The target is a MoaF-like domain-containing protein from Bacillota.

Target sequence: MTMYEKLNGKQLEVKYETGAHYRMTYLSENELKWEALSEVAEGEATTGTEPYWAYEVAEGIYHIDWIEQDGMTAAQTVDFNKLQATAFLTWGDESERGGRGKILMHGTITVIG

Starting antibody Fv, numbered sequentially along its heavy (H:) and light (L:) chains: VH: QVQLVQSGAEVKKPGSSVKVSCKASGGRFFILVISWVRQAPGQGLEWMGWIKPANGETNYAQKFQGRVIITADESSNTAYMELNSLKSEDTAVYYCAKASLSDDYGTGIYIGITIQIWGQGTMVTVSS VL: DIVLTQTPLSLPVSLGDQASISCRSSQSLLTSNGDTYLHWYLQKPGQSPKLLIYKASNRFSGVPDRFSGSGSGTDFTLKISRVEAEDLGVYFCSQGAHGARATFGAGTKLELK

Modelled complex:
Amino acid sequence: MTMYEKLNGKQLEVKYETGAHYRMTYLSENELKWEALSEVAEGEATTGTEPYWAYEVAEGIYHIDWIEQDGMTAAQTVDFNKLQATAFLTWGDESERGGRGKILMHGTITVIG
Amino acid sequence: QVQLVQSGAEVKKPGSSVKVSCKASGGRFFILVISWVRQAPGQGLEWMGWIKPANGETNYAQKFQGRVIITADESSNTAYMELNSLKSEDTAVYYCAKASLSDDYGTGIYIGITIQIWGQGTMVTVSS
Amino acid sequence: DIVLTQTPLSLPVSLGDQASISCRSSQSLLTSNGDTYLHWYLQKPGQSPKLLIYKASNRFSGVPDRFSGSGSGTDFTLKISRVEAEDLGVYFCSQGAHGARATFGAGTKLELK
């Protein structure tokens, strides 16, 4: 079952331990929309539409990847059984391994609608 | 890329506090590490501490532990350094800087810091 | 506490000279990830410091190739192959190795004879 089919027109809210809080809408098999539900830094985007790649790695457990226009890369695992998510984010950082900074974030999910 | 703009010069009396701001632009605030470094007139550089705005984690130099408070406000892209119980020897230019933290792979323990991009500095003068 | 000792504290030069500045650390700056957290900064008169060399030998973006860093463990050198007027100022070495906490050397003033 694809991520788009799994959600069946519903939205996914993700709340990370950092306080970051997003609403995700899977618009199709190939595009998602994200919306920030927590405060966002001035001049930074509050929403975005991204092409994504997803795979059901086990029953109710999905791996999702996308790359944002500024090169921020997200690799996410969503577990609908435990209502948990993990996100590995990377970005350009010249002085770091492979020229990439990184953060691993853990959070919870809620299906809306 | 990332640019840091600091608040203006301040004149303070001994025993008071100062809070210097550092506004970031040109990147995503939550991925930054903001470090603070000061320089007394005609002197060298003295590291004060850093903050990770994403989770509020801080690390302070031992000399400033108990007197410095470093904070961040994601809604305004701004980090702050507050120094309490000011003395005349605290007269200095205070810099904020963007840094990178390196961890020991597999542990998440920070083992290294590289300070990269500096703000313009804020002169704080402590005099009676 | 890690102490960085820079020599010389003042380095008079003529334009076009080669310049060499030493930094000695009281402890090794090599970390468990294989990197050496010794950095070099230039502070020009009236300006904030700027990163020149990170992790002993890597030039930061935009730094001219006349600047080079070398050394390992506790002994480090910054070289300028041909000094230009824009290179005048104070050079600081810095370490960031122990607990991701930084310290700085006392500085070396590069000035015209």

All structures and changes in binding described here are computational predictions, not laboratory measurements.

## Variant 1

Changing H:phenylalanine 29 to valine and H:serine 102 to asparagine ranks far worse than the starting design, which remains the reference. In the reference, the backbone of H:Phe29 in CDR-H1 hydrogen-bonds to target Glu44, and H:Ser102 in CDR-H3 hydrogen-bonds to Glu96 (residues without a prefix are the target's). The variant has no reliably modelled binding mode. Valine might reshape its loop, or asparagine might fit poorly against Glu96, but the effects cannot be separated.

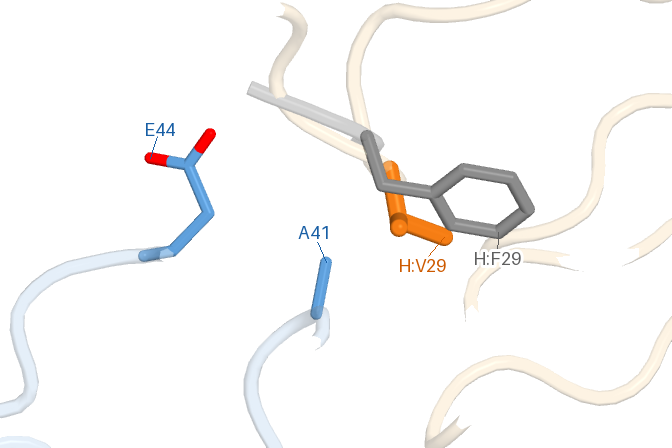
H:phenylalanine 29 to valine near Ala41 and Glu44, with the old side chain gray, the new one orange and target residues blue. Dashes in these pictures mark polar contacts in a single prediction; only those that persist from model to model count as bonds in the text.

## Variant 2

With H:glycine 56 to arginine and L:phenylalanine 60 to tryptophan, the design ranks better and becomes the reference. Position 56, in CDR-H2, has no persistent target contact before or after. In CDR-L2, L:Trp60 lies against Glu94 as phenylalanine did. Elsewhere, H:Tyr105 leaves Arg97, and L:Ser61 keeps only its backbone hydrogen bond to Glu94. Added positive charge may suit this acidic surface, but the contacts do not explain the gain.

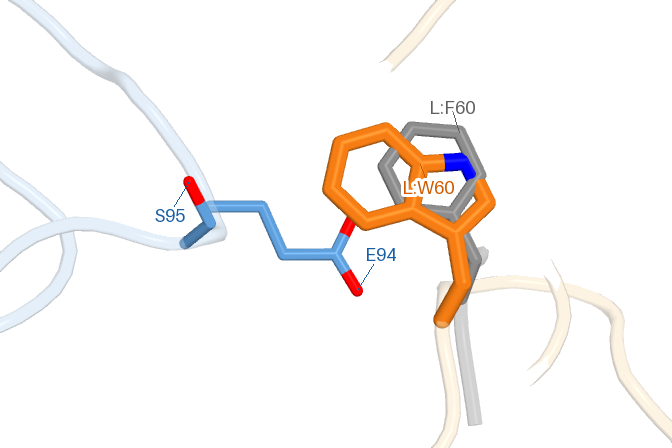
L:phenylalanine 60 to tryptophan, with Glu94 and Ser95.

## Variant 3

The substitutions H:isoleucine 31 to methionine and H:serine 102 to tyrosine rank far worse and are discarded. H:Ile31, in CDR-H1, normally makes a nonpolar contact with Trp91, while H:Ser102 offers Glu96 a hydroxyl close to the backbone. No dependable complex is predicted for the variant. Methionine preserves hydrophobicity, whereas tyrosine moves the hydroxyl to the end of a bulky ring and is plausibly the more disruptive change.

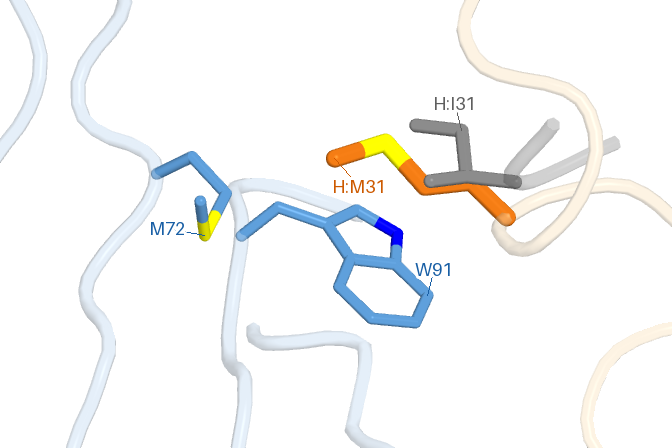
H:isoleucine 31 to methionine, with Met72 and Trp91.

## Variant 4

Combining H:phenylalanine 30 to isoleucine with H:serine 100 to alanine ranks far worse, so neither is kept. H:Phe30 rests on Leu89, but the shorter isoleucine makes no lasting target contact. In CDR-H3, H:Ala100 still sits against Glu96 but lacks the hydroxyl that bonded to Asp93. Each loop thus loses an interaction, and either loss could account for the drop.

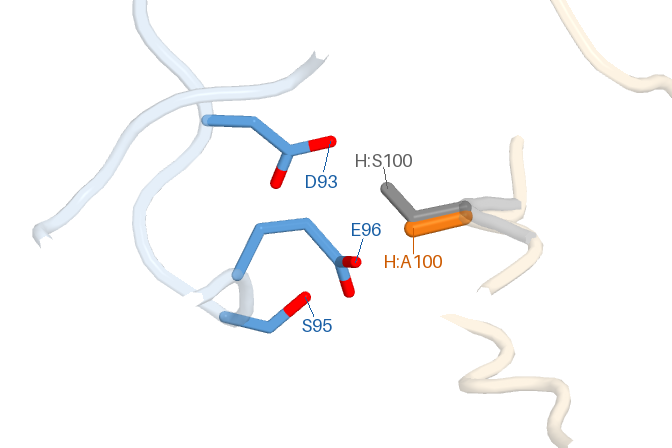
H:serine 100 to alanine, with Asp93, Ser95 and Glu96.

## Variant 5

Introducing H:lysine 98 to proline alongside H:serine 102 to tyrosine also ranks far worse, leaving the reference unchanged. H:Lys98 forms a salt bridge with Asp93 from the base of CDR-H3. Proline removes that charge and constrains the backbone, while tyrosine again replaces the serine bonded to Glu96. The variant cannot be placed on the target with confidence. This holds for all three variants altering H:Ser102, which suggests a sensitive position, although each carries a second substitution.

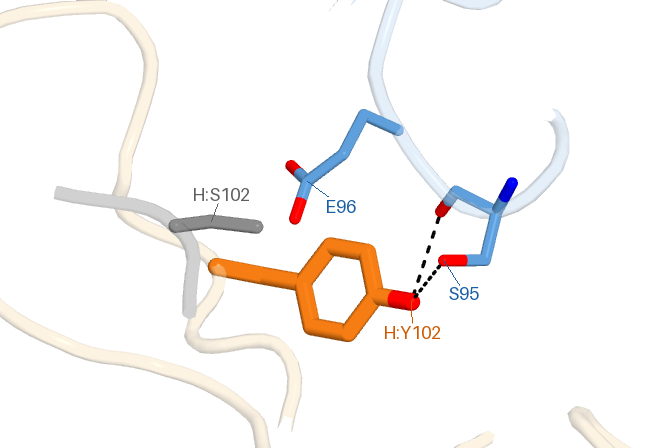
H:serine 102 to tyrosine, with Ser95 and Glu96.

## Variant 6

In CDR-L2, L:tryptophan 60 to isoleucine and L:serine 61 to phenylalanine together rank worse and are not retained. Isoleucine only grazes Glu94, where tryptophan lay against it. L:Phe61 preserves the hydrogen bond to Glu94, which uses the binder's backbone. The cost may come from reduced packing at position 60 or from a large hydrophobic ring beside a charged loop.

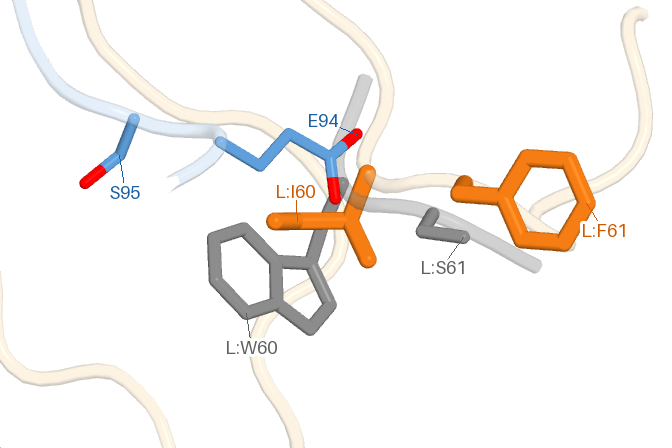
L:tryptophan 60 to isoleucine and L:serine 61 to phenylalanine, with Glu94 and Ser95.

## Variant 7

Two CDR-H1 substitutions, H:arginine 28 to threonine and H:isoleucine 31 to serine, rank far worse, and the reference stands. H:Arg28 forms salt bridges with Glu68 and Asp70 while lying against Met72, and H:Ile31 covers part of Trp91. No credible bound arrangement emerges for the variant. The small polar replacements probably lack the charge, reach and nonpolar surface that this region needs.

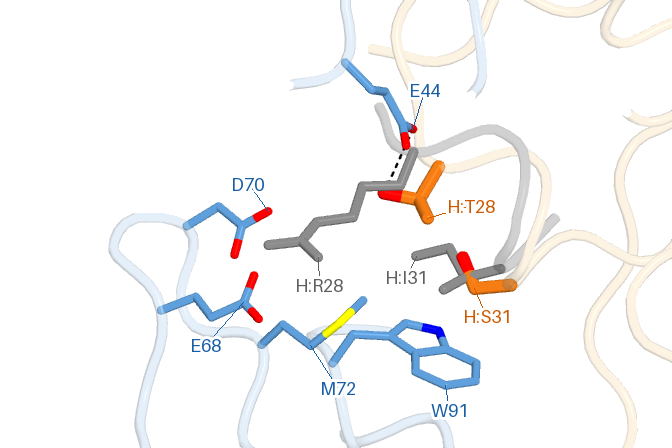
H:arginine 28 to threonine and H:isoleucine 31 to serine, with Glu44, Glu68, Asp70, Met72 and Trp91.

## Variant 8

Changing H:alanine 54 to serine and H:glutamine 116 to lysine ranks worse, and both are dropped. In CDR-H2, alanine just brushes Thr18, and serine brushes Thr18 and Ile103. In CDR-H3, H:Gln116 hydrogen-bonds to Asp93 and Ser95; lysine keeps the Ser95 bond and forms a salt bridge with Asp93.

However, H:Lys98 loses its own bridge to Asp93, and packing disappears between H:Thr114 and Ser95 and between L:Tyr54 and Glu94. The two lysines appear to compete for one carboxylate, so the new bridge merely replaces an existing one.

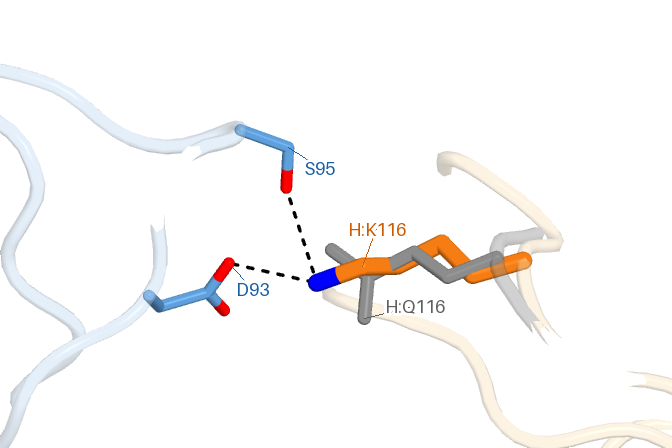
H:glutamine 116 to lysine, with Asp93 and Ser95.

## Variant 9

The pair H:proline 53 to alanine and H:isoleucine 111 to valine ranks better and is adopted as the reference. Neither position, in CDR-H2 and CDR-H3 respectively, contacts the target consistently before or after. H:Tyr105 returns to Arg97, while framework H:Glu74 moves near the like-charged Glu44. The benefit is presumably indirect, perhaps through loop conformation, and cannot be assigned to either substitution.

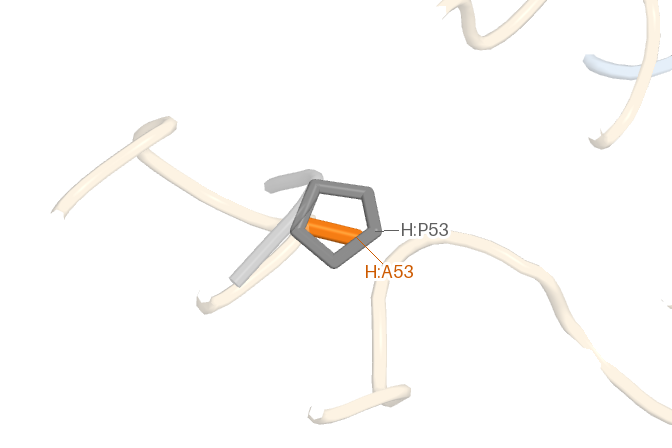
H:proline 53 to alanine, with no target residue near enough to be drawn.

## Variant 10

With H:threonine 114 to valine and L:tryptophan 60 back to phenylalanine, the ranking is essentially unchanged, and the reference is kept. In CDR-H3, valine sits against Ser95 as the similarly shaped threonine does, suggesting that the hydroxyl is dispensable. L:Phe60 maintains the packing on Glu94, and H:Ser100 gains a hydrogen bond to Ser95. Either aromatic ring seems adequate at position 60.

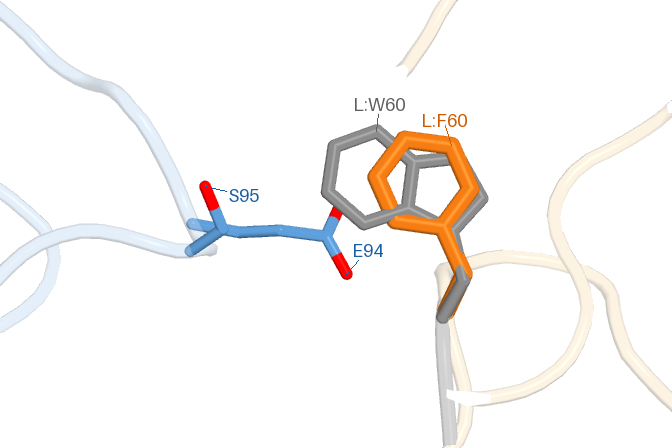
L:tryptophan 60 to phenylalanine, with Glu94 and Ser95.

## Variant 11

The variant carrying H:arginine 28 to tyrosine and L:tyrosine 54 to tryptophan ranks far worse and is set aside. H:Tyr28 packs against Asp70 and Met72, but offers only neutral hydrogen bonds to Glu68 and Asp70 in place of salt bridges. Neighboring H:Phe30 loses a contact it makes with Met72 in the reference.

In the light-chain framework, L:Trp54 still lies against Glu94 and Ser95 but lacks tyrosine's hydrogen bond to the Glu94 backbone. Preserved packing apparently does not make up for the polar interactions lost at these two sites.

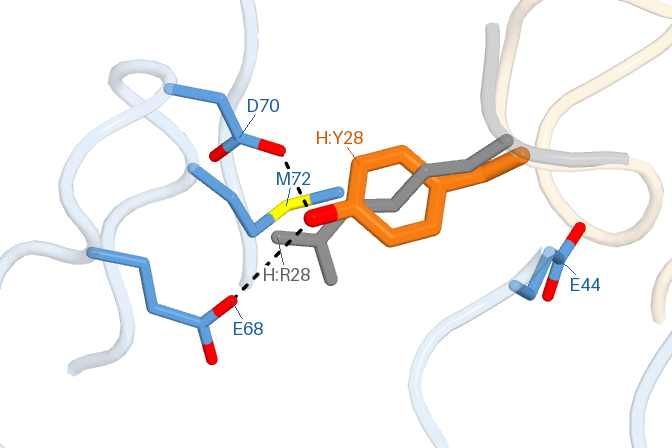
H:arginine 28 to tyrosine, with Glu44, Glu68, Asp70 and Met72.

## Variant 12

Substituting H:phenylalanine 30 to glutamate and H:isoleucine 31 to leucine ranks far worse, so the reference holds. Glutamate gives up the packing on Met72 and Leu89 and only skims Glu44. H:Phe29 loses its backbone bond to Glu44, and H:Glu74 is no longer near that residue. Because H:Leu31 keeps Trp91 and adds Met72, the likelier cause is the exchange of a hydrophobic ring for a negative charge beside an acidic residue.

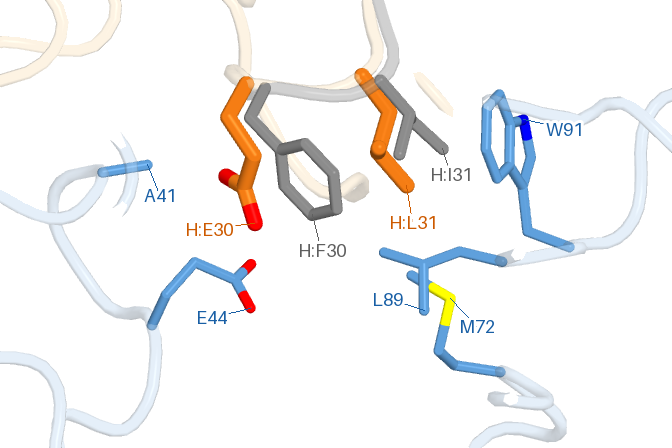
H:phenylalanine 30 to glutamate and H:isoleucine 31 to leucine, with Ala41, Glu44, Met72, Leu89 and Trp91.

## Variant 13

Together, H:glutamine 116 to asparagine and L:tryptophan 60 to phenylalanine rank level with the reference and are not carried forward. The shorter amide retains the hydrogen bond to Ser95 but not the one to Asp93. L:Phe60 rests on Glu94, and H:Ser100 again bonds to Ser95. The link from position 116 to Asp93 seems expendable, perhaps because H:Lys98 and H:Ser100 already engage that carboxylate.

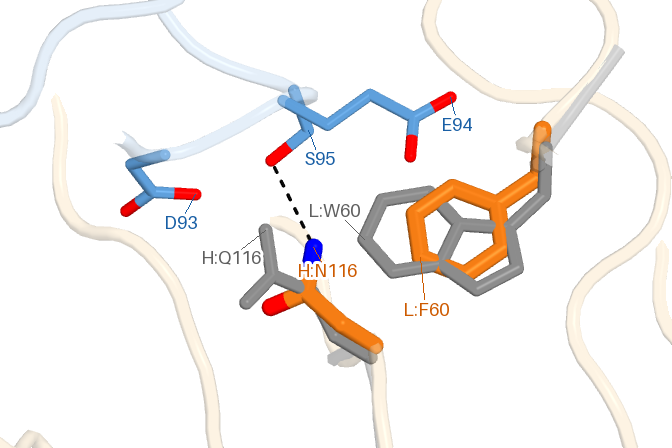
H:glutamine 116 to asparagine and L:tryptophan 60 to phenylalanine, with Asp93, Glu94 and Ser95.

## Variant 14

Two reversions, H:valine 111 to isoleucine and L:tryptophan 60 to phenylalanine, rank about the same as the reference, which stays. Position 111 still has no regular target contact, and L:Phe60 packs against Glu94. H:Ser100 gains its bond to Ser95, while H:Tyr105 leaves Arg97. This variant differs from the start only by H:Ala53 and H:Arg56, so these CDR-H2 residues probably supply most of the earlier gains, although neither is tested alone.

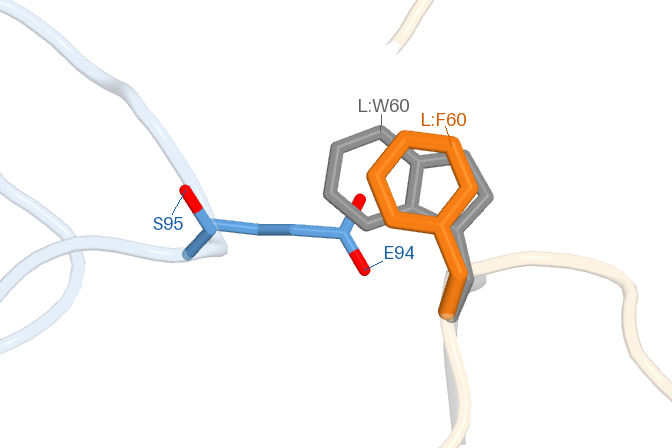
L:tryptophan 60 to phenylalanine, with Glu94 and Ser95.

## Variant 15

Shortening two side chains, H:isoleucine 31 to valine and H:threonine 114 to alanine, ranks worse, and neither change is kept. Valine still meets Trp91, but alanine loses the contact with Ser95. H:Ser100 trades its hydrogen bond to Asp93 for bonds to Ser95 and Glu96, and L:Tyr54 stops packing against Glu94. Given the tolerance of valine in variant 10, position 114 may need bulk to support this network, though the smaller residue at 31 could contribute.

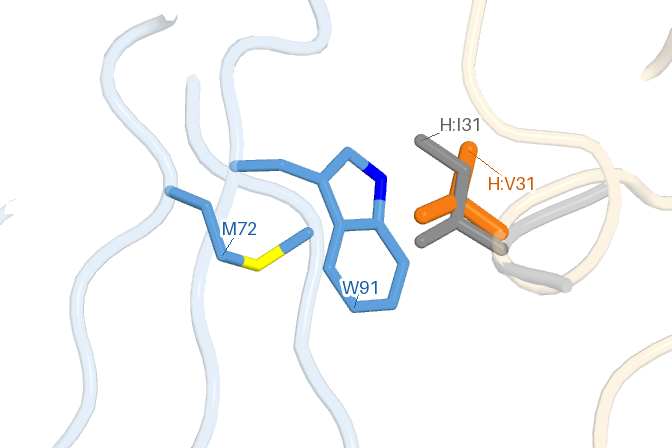
H:isoleucine 31 to valine, with Met72 and Trp91.

## Variant 16

Pairing H:isoleucine 31 to methionine with L:tryptophan 60 to arginine leaves the ranking about unchanged, and the reference is retained. Methionine contacts Met72 as well as Trp91, while H:Arg28 gains packing on Glu44 and H:Phe30 on Trp91. Despite its complementary charge, L:Arg60 makes only marginal contact with Glu94. Gains around CDR-H1 may offset that loss, or both changes may be neutral. The tolerance of methionine here points to H:Tyr102 as the main liability in variant 3.

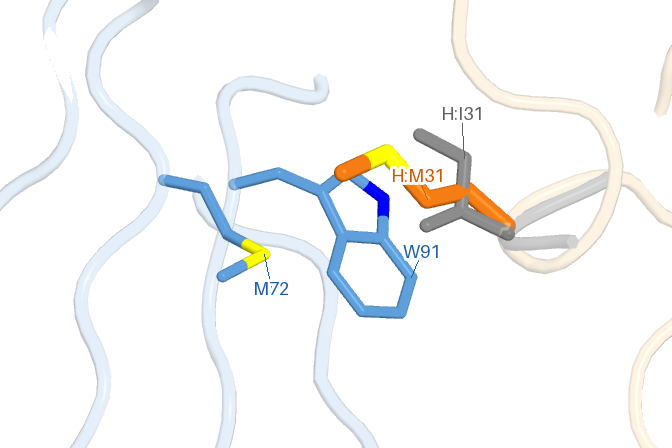
H:isoleucine 31 to methionine, with Met72 and Trp91.

## Final design

The best design is variant 9, which ranks far better than the start and has a confidently predicted interface. It carries H:proline 53 to alanine, H:glycine 56 to arginine, H:isoleucine 111 to valine and L:phenylalanine 60 to tryptophan.

Final sequence: VH: QVQLVQSGAEVKKPGSSVKVSCKASGGRFFILVISWVRQAPGQGLEWMGWIKAANRETNYAQKFQGRVIITADESSNTAYMELNSLKSEDTAVYYCAKASLSDDYGTGIYVGITIQIWGQGTMVTVSS VL: DIVLTQTPLSLPVSLGDQASISCRSSQSLLTSNGDTYLHWYLQKPGQSPKLLIYKASNRWSGVPDRFSGSGSGTDFTLKISRVEAEDLGVYFCSQGAHGARATFGAGTKLELK

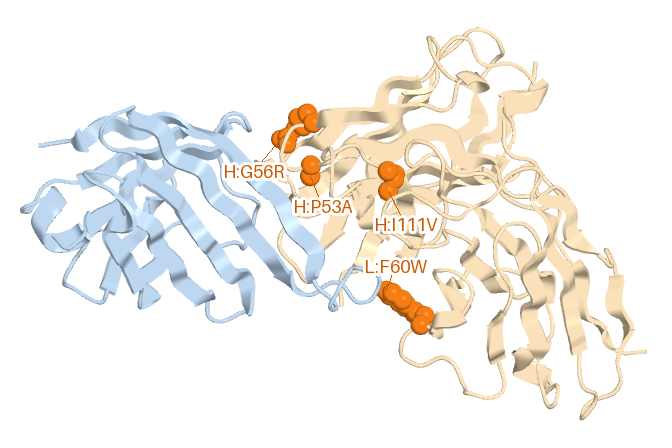
The final complex, with the target pale blue, the binder pale orange and side chains that differ from the start as orange spheres.

## What the predictions favor

Although every variant combines two substitutions, the predictions favor preserving two contact regions. In CDR-H1, they favor a long positive side chain at H:28 for Glu68 and Asp70, an aromatic ring at H:30 for Met72 and Leu89, and a hydrophobic residue such as isoleucine or methionine at H:31 for Trp91.

Along the target loop from Asp93 to Glu96, they favor lysine at H:98, small hydroxyl side chains at H:100 and H:102, threonine or valine at H:114, and a neutral amide at H:116. Tyrosine suits L:54, while L:60 accepts either aromatic tested and, in one pairing, arginine. The salt bridges from H:Lys23 to Glu42 and H:Asp103 to Lys102 are present in both the starting and final designs but are untested.

The predictions argue against removing the charge at H:28, placing an acid at H:30, enlarging H:102, trimming H:114 to alanine or crowding Asp93 with a second lysine. The improvements appear to come from outside the direct contacts, most plausibly from alanine at H:53 and arginine at H:56.